Side-chain replacements in an antibody Fv directed at a DUF4287 protein

The target is a small DUF4287 domain-containing protein from Bacteroidota. Its site is made of helical segments and the loops beside them, and the binder is an antibody Fv with chains VH and VL. Every structure and binding effect described here comes from computation, and none has been measured.

Target sequence: MSFQAYLDNIKTKTGNSADQFKKLAEKKGFVKKNDLTEGTKAGDIIKWLKEGYDLGHGHAMVLVAYFKGKRE

Starting design: VH: QVQLVQSGAEVKKPGASVKVSCKASGYTFTKFLIHWVRQAPGQGLEWMGWILPENGNTNYAQKVQGRVTMTADTSTSTAYMDLRSLRSDDTAVYYCARKNTPLGLDVWGQGTTVTVSS VL: DIVMTQTPLSLSVTPGQPASISCKSSQSLVDIDGINNLYWYLQKPGQPPQLLIYEASNRFSGVPDRFSGSGSGTDFTLKISRVEAEDVGIYYCMQVIKLPFTFGQGTKVEIK

Co-folded model of the target and the binder:
């Protein structure tokens, strides 16, 4: 699967696009611009995504990469 | 108790539109996808699309070719499916169903029969 | 579109005997987390579908343990160890990995 195909799968699972997740992550204080905020670990985001949206580790890491600026 | 209650049966002519309602109760309506699935007489299940009531995001099956609009009214906890330019092969029972992650479509409405005839 | 193929399309089963339904997908249903995005539903006569099995092998709450799901990738099976009268209806497999979501044709299970 391509990176975009993984993002599409996240949207089909949750109803939220990668950009919508990025905005939610910004509200939580995890992300600023295209990077994780100081002191934020990928594990914090993975836990938030699992607890809030039942996303597994692989899907969560796709979003972390997206938050860090990956698009392809 | 989680429940989805749909509007009543409809009889329509080709070219008309139908709007089916799906009222949710017993859970936080905004947090779960609502799927629409139809079943033509004597046929299998066909997925039509989903909506996330929280933000209004939708995805539609290409087969309904821009003829469908799915909406949600969060103030009344009601989802709607509007199907336009009806054809006789749109005759079916239309179901709404809640997606509960990781479970899938765990709660279904009772179905709404839509009959399209000349 | 992912094509879901069920076999057989119809079963006539003596009460207390086992039943087995095959579901094959035209593409792998495994996601990046290694989860099979395959679900089983039962539609009893005159009723909406009801969830039986999620993620290929997990029974939904309240589903009797005589129902079991197995398989991975493209090949999946639903088994009923001892068919009861209440198990009559049409069984559907469904994939949710890629839009549009698609169902198998259905397998009608009857008591003879």
């Amino acid at each position: 699967m391509s990176f975009q195909a993984y993002l599409d799968n996240i949207k089909t699972k949750t109803g939220n696009s990668a950009d919508q997740f990025k905005k939610l992550a910004e509200k939580k204080g995890f992300v600023k611009k295209n990077d994780l905020t100081e002191g934020t670990k990928a594990g914090d985001i993975i836990k938030w995504l699992k607890e809030g949206y039942d996303l597994g580790h692989g899907h969560a890491m796709v979003l972390v990469a997206y938050f860090k600026g990956k698009r392809e | 108790q989680v429940q989805l209650v749909q509007s009543g049966a409809e009889v329509k002519k080709p070219g008309a539109s139908v709007k089916v309602s799906c009222k949710a109760s017993g859970y936080t309506f905004t947090k779960f996808l609502i799927h629409w699935v139809r079943q033509a007489p004597g046929q299998g299940l066909e997925w039509m699309g989903w909506i996330l009531p929280e933000n209004g995001n939708t995805n539609y099956a290409q087969k309904v070719q821009g003829r469908v609009t799915m909406t949600a009214d969060t103030s009344t906890s009601t989802a709607y499916m509007d199907l336009r330019s009806l054809r006789s092969d749109d005759t079916a029972v239309y179901y709404c169903a809640r997606k509960n992650t990781p479970l899938g479509l765990d709660v279904w409405g009772q179905g709404t029969t839509v009959t399209v005839s000349s | 579109d992912i094509v879901m193929t069920q076999t057989p399309l119809s079963l006539s089963v003596t009460p207390g005997q086992p039943a087995s339904i095959s579901c094959k997908s035209s593409q792998s249903l495994v996601d990046i987390d290694g989860i099979n995005n395959l679900y089983w539903y039962l539609q009893k006569p005159g009723q909406p579908p009801q969830l039986l099995i999620y993620e290929a092998s997990n029974r939904f709450s309240g589903v009797p343990d005589r129902f079991s799901g197995s398989g991975s990738g493209t090949d999946f099976t639903l088994k009923i160890s001892r068919v009861e009268a209440e198990d009559v209806g049409i069984y559907y497999c469904m994939q949710v990995i890629k839009l549009p979501f698609t169902f198998g044709q259905g397998t009608k299970v009857e008591i003879k």

Residues are numbered sequentially along each chain, not by an antibody convention. In the starting model, CDR-H2 of VH lies against target Lys11, Gly15, Asn16 and Gln20, while CDR-H3 reaches target Asp54. In VL, CDR-L1 meets target Tyr6, Lys13 and the stretch from Gly56 to His59, and CDR-L3 contacts target Met1, Asn9 and Thr12.

1. VH Asn57→Gln, in CDR-H2, is predicted to leave binding about the same. Asparagine hydrogen-bonds to target Gln20 and the backbone of target Gly15, whereas the longer glutamine simply rests against Gln20. The contacts of VH Asn55 with target Asn16 and of VH Thr101 with target Asp54 also disappear, but the backbone of VL Val96 gains a hydrogen bond to target Thr12. These changes may roughly cancel. The starting design remains the best design so far.

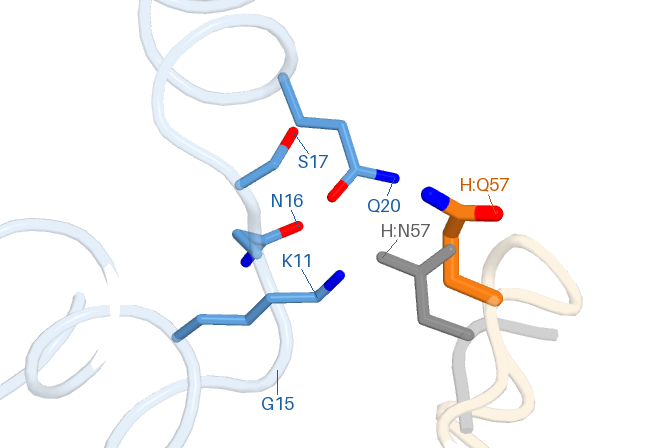
VH Asn57→Gln, with the old side chain in gray, the new one in orange, and target residues including Gly15, Asn16 and Gln20 in blue. Dashes in these pictures mark polar contacts in a single prediction; some don't hold up in repeat predictions, and the text doesn't count them.

2. VL Ile32→Trp, in CDR-L1, is predicted to destabilize the complex greatly. Isoleucine fits against target Tyr6, Gly58 and His59. The tryptophan variant cannot be placed reliably, so its contacts are unknown, although the indole ring is plausibly too large for this space. Ile32 stays.

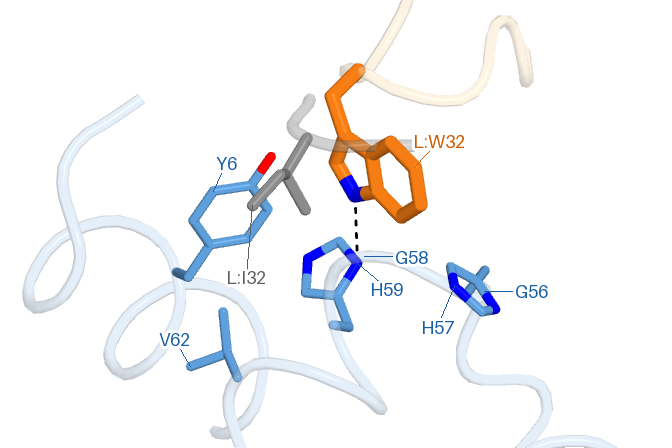
VL Ile32→Trp beside target Tyr6, Gly58, His59 and Val62.

3. With VL Phe101→Leu, in CDR-L3, the Fv is predicted to bind more tightly. The phenylalanine ring lies against target Thr12, which the smaller leucine only grazes. A reduced contact does not by itself explain the gain, but the ring appears unnecessary here. Leu101 is carried forward.

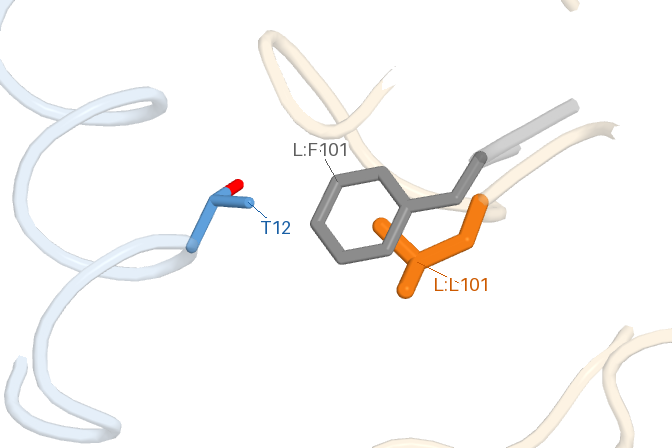
VL Phe101→Leu next to target Thr12.

4. Combining VH Pro102→Asn, in CDR-H3, with VL Ile32→Tyr is computed to be highly unfavorable. Asparagine forms a hydrogen bond to target Asp54, which proline scarcely reaches, and VH Thr101 gains contact with target Lys13. Tyrosine keeps the isoleucine's contacts with target Tyr6 and Gly58 but exchanges His59 for Val62. A poorly fitting ring could outweigh the new hydrogen bond, although this variant cannot separate the effects of the replacements. Neither is kept.

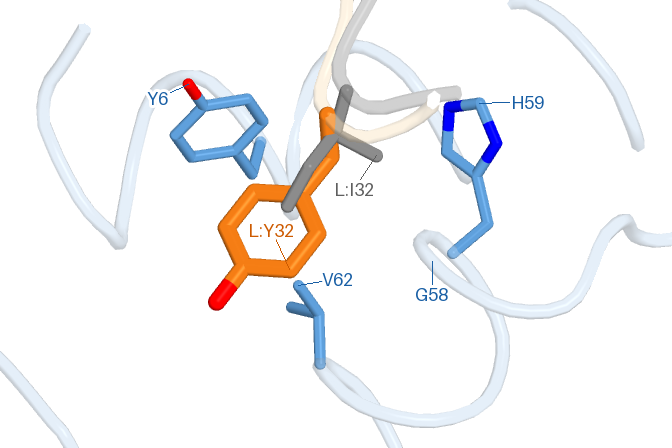
VL Ile32→Tyr among target Tyr6, Gly58, His59 and Val62.

5. VL Ile32→Leu is predicted to weaken binding sharply. Like tyrosine, leucine touches target Tyr6, Gly58 and Val62 and loses His59. Leucine and isoleucine have the same size and similar hydrophobicity, differing in where the side chain branches. The result therefore suggests that shape matters at this position, with branching at the β-carbon perhaps helping isoleucine meet target His59. Isoleucine is retained.

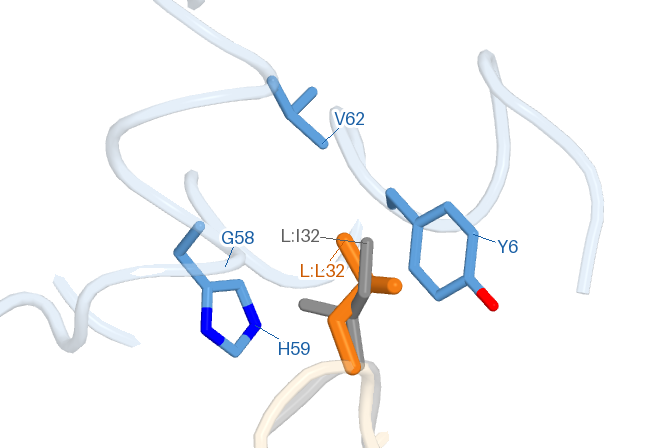
VL Ile32→Leu with target Tyr6, Gly58, His59 and Val62.

6. The replacement VH Thr101→Arg, in CDR-H3, is computed to be roughly neutral. In the best design so far, threonine makes only glancing contact with target Lys13 and Asp54. Arginine extends along target Tyr53 and Asp54 and hydrogen-bonds to the Tyr53 backbone. The cost of ordering and partly desolvating a long, charged side chain may offset these additions. Thr101 remains.

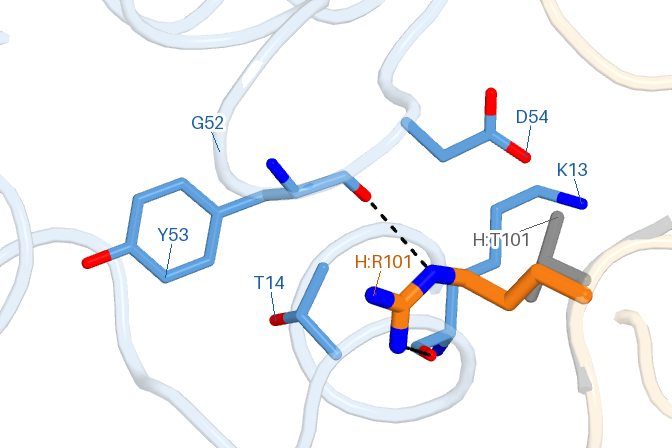
VH Thr101→Arg near target Lys13, Tyr53 and Asp54.

7. VH Pro102→Lys is predicted to stabilize the complex. Lysine, like proline, hardly contacts target Asp54, but nearby VH Lys99 gains a hydrogen bond to the backbone of target Thr12. The benefit may be indirect: removing proline's backbone constraint could let CDR-H3 settle differently, and a positive charge could be attracted to Asp54 from a distance. VH Lys102 joins VL Leu101 in the best design so far.

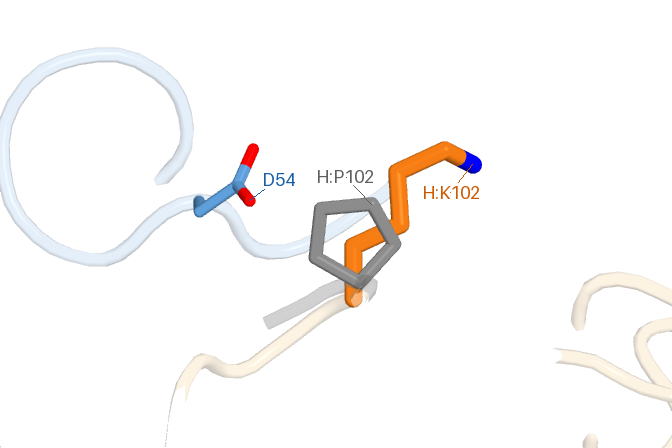
VH Pro102→Lys and target Asp54.

8. The variant carrying VL Asp31→Phe, in CDR-L1, is predicted to bind more weakly. Aspartate forms a salt bridge with target Lys13 and leans on target His59. Phenylalanine spreads over target Met1, Tyr6, Asn9, Gly58 and His59, and the backbone of VL Val96 gains a hydrogen bond to Asn9. However, the salt bridge is lost, as are the contacts of VH Lys99, VH Thr101 and VL Ile32 with target Thr12, Asp54 and His59, respectively. Broader packing apparently fails to repay these losses, and Asp31 stays.

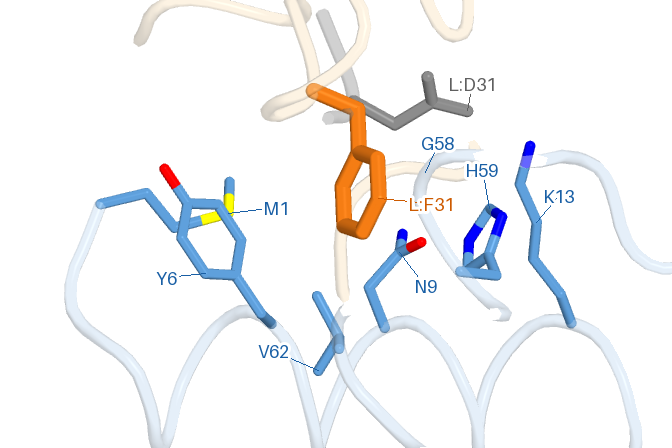
VL Asp31→Phe amid target Met1, Tyr6, Asn9, Lys13 and His59.

9. VL Asp33→Leu, also in CDR-L1, is computed to be strongly unfavorable. Aspartate sits against target Gly56 and hydrogen-bonds to target His59 and the backbone of Gly58. Leucine touches Gly56 and His59, but its hydrocarbon side chain cannot form hydrogen bonds. It probably covers polar groups at the start of a target helix without giving them a partner. The replacement is dropped.

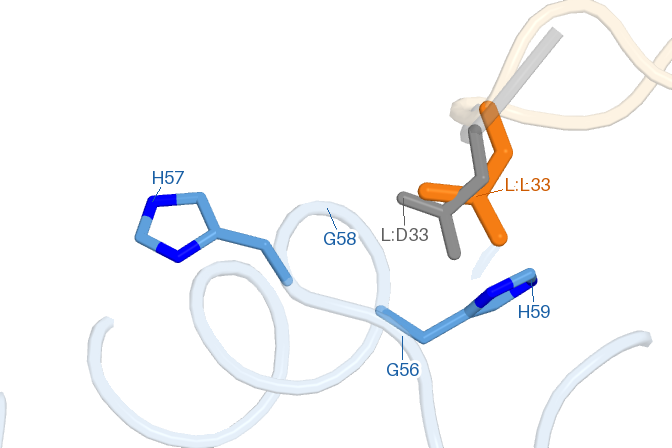
VL Asp33→Leu beside target Gly56, His57, Gly58 and His59.

10. Together, VL Asp33→Ser and VL Leu101→Ser are predicted to destabilize the complex severely. Ser33 keeps the contact with target Gly56 and the hydrogen bonds to target His59 and the Gly58 backbone, and it also bonds to the His59 backbone. Ser101 has no persistent contact with the target, where leucine brushes Thr12. This variant alone cannot show which replacement is responsible, and neither is carried forward.

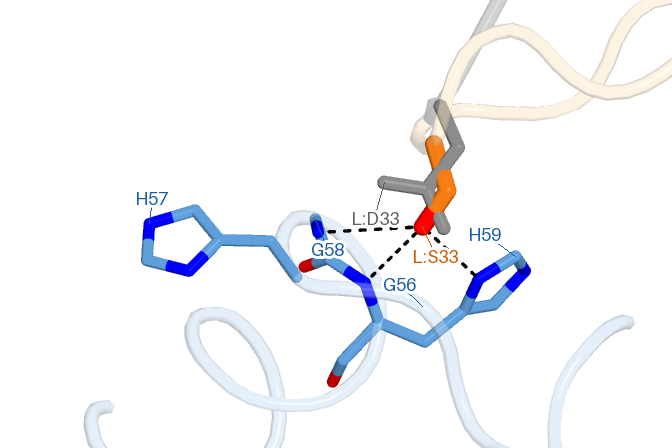
VL Asp33→Ser with the target segment from Gly56 to His59.

11. With VL Asp33→Ser alone, the Fv is predicted to bind far more weakly. Serine makes the same contacts as in the preceding variant, so this replacement is enough for a large loss even with VL Leu101 present. Because hydrogen bonding persists, the contacts do not explain the outcome. One inference that fits both serine and leucine is that the negative charge matters, since a carboxylate suits the exposed backbone NH groups at the start of a helix. Asp33 is retained.

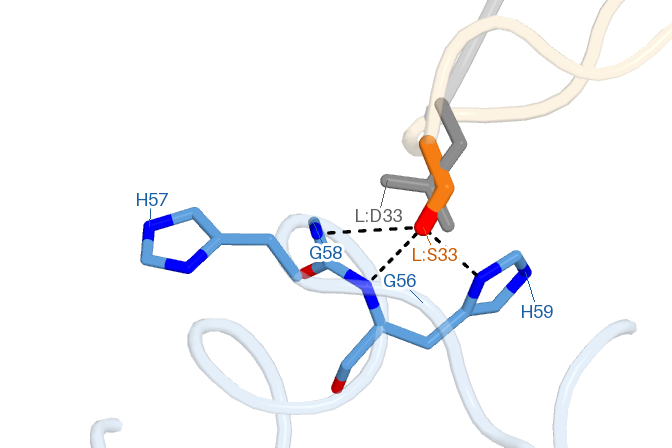
VL Asp33→Ser as a single replacement, near target Gly56, Gly58 and His59.

12. VH Leu52→Phe, in CDR-H2, is predicted to weaken binding. Both side chains lie on target Gly15, and the larger ring finds no additional partner. The contacts give no clear cause, though a rigid ring may fit less comfortably over the glycine backbone. Leu52 stays.

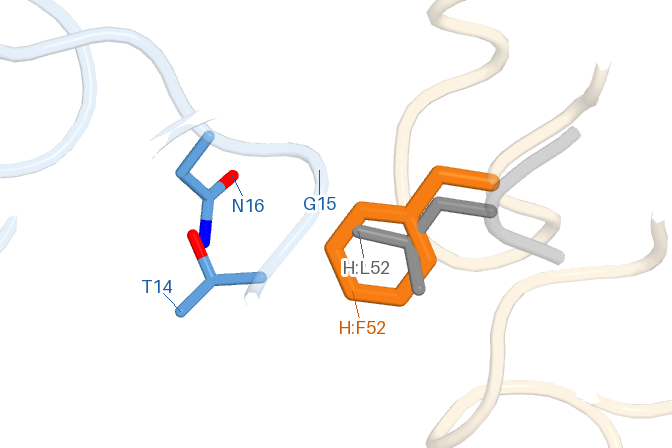
VH Leu52→Phe opposite target Thr14, Gly15 and Asn16.

13. VL Ile32→Asp is computed to be very unfavorable. Isoleucine's packing against target Tyr6, Gly58 and His59 gives way to a model too uncertain to interpret. Burying a charge where a hydrocarbon sat would probably be costly, particularly between VL Asp31 and Asp33. The best design so far is unchanged.

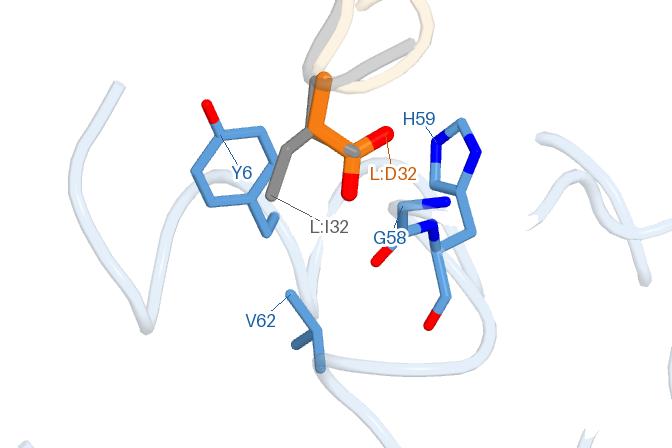
VL Ile32→Asp alongside target Tyr6, Gly58, His59 and Val62.

14. VL Asp31→Gly is predicted to weaken binding greatly. Without a side chain, this position loses its salt bridge to target Lys13 and its packing against target His59, and only skims target Met1 and Tyr6. VL Asp33 also loses its contact with target Gly56 and its hydrogen bond to His59. Glycine may loosen the loop as well as remove the charge pair, and it offers none of the compensating surface of phenylalanine. Aspartate is kept.

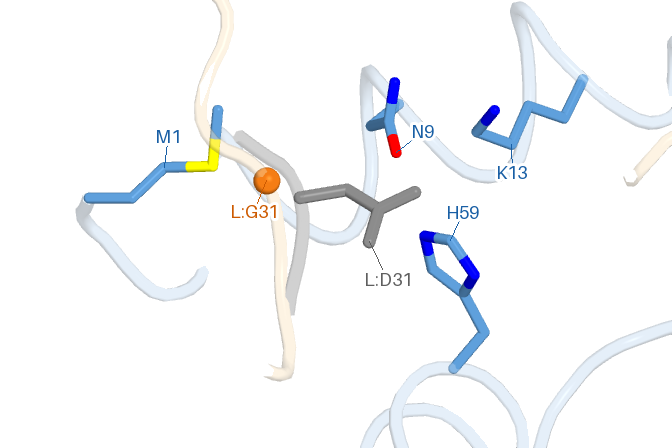
VL Asp31→Gly with target Met1, Asn9, Lys13 and His59.

15. Pairing VH Leu33→Gln, in CDR-H1, with VH Lys99→Leu, in CDR-H3, is predicted to strengthen binding. Leu33 rests on target Thr14 and Gly15. Glutamine keeps the Gly15 contact and hydrogen-bonds to the backbone of target Thr12 and Lys13. Leu99 gives up the lysine's bond to the Thr12 backbone and only lightly touches Thr12 and Lys13. Elsewhere, VL Asn37 gains a hydrogen bond to target Asn9, the backbone of VL Leu99 bonds to target Thr12, and VH Trp50 loses contact with target Lys11. Glutamine may take over and extend the lysine's role, but neither replacement is tested alone. Both are kept.

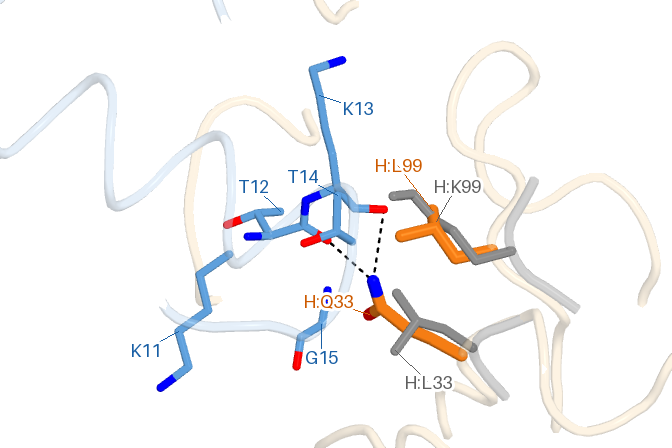
VH Leu33→Gln and VH Lys99→Leu along the target segment from Lys11 to Gly15.

The best design overall is variant 15, which carries VH Leu33→Gln, VH Lys99→Leu, VH Pro102→Lys and VL Phe101→Leu. It is predicted to bind much more tightly than the starting design, and its interface is modelled with confidence.

Final design: VH: QVQLVQSGAEVKKPGASVKVSCKASGYTFTKFQIHWVRQAPGQGLEWMGWILPENGNTNYAQKVQGRVTMTADTSTSTAYMDLRSLRSDDTAVYYCARLNTKLGLDVWGQGTTVTVSS VL: DIVMTQTPLSLSVTPGQPASISCKSSQSLVDIDGINNLYWYLQKPGQPPQLLIYEASNRFSGVPDRFSGSGSGTDFTLKISRVEAEDVGIYYCMQVIKLPLTFGQGTKVEIK

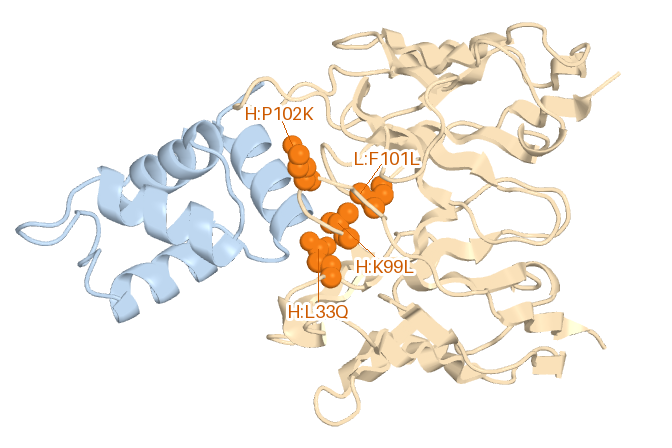
The whole final complex, with the target in pale blue, the binder in pale orange and the side chains that differ from the start as orange spheres.

Against this target, the predictions favor an acidic, hydrophobic, acidic sequence in CDR-L1. VL Asp31 pairs with target Lys13, VL Ile32 fits among target Tyr6, Gly58, His59 and Val62, and VL Asp33 hydrogen-bonds to target His59 and the Gly58 backbone. Nearby, the amide of VL Asn37 bonds to target Asn9 and Lys13, while VL Ile97 and Leu99 supply packing and backbone hydrogen bonds.

On the VH side, the favored design covers target Gly15 with Trp50 and Leu52 and offers the amides of Asn55 and Asn57 to target Asn16 and Gln20. The predictions also favor VH Gln33, which bonds to the target backbone, in combination with VH Leu99. Where contact is light, they prefer lysine to proline at VH 102 and leucine to phenylalanine at VL 101.

The changes to avoid, according to the predictions, are removing either CDR-L1 carboxylate at VL 31 or 33, altering the size, branching or charge of VL Ile32, and placing phenylalanine at VH 52. Added contacts alone are a poor guide to predicted binding at this site, where matching charge and shape appears to matter more.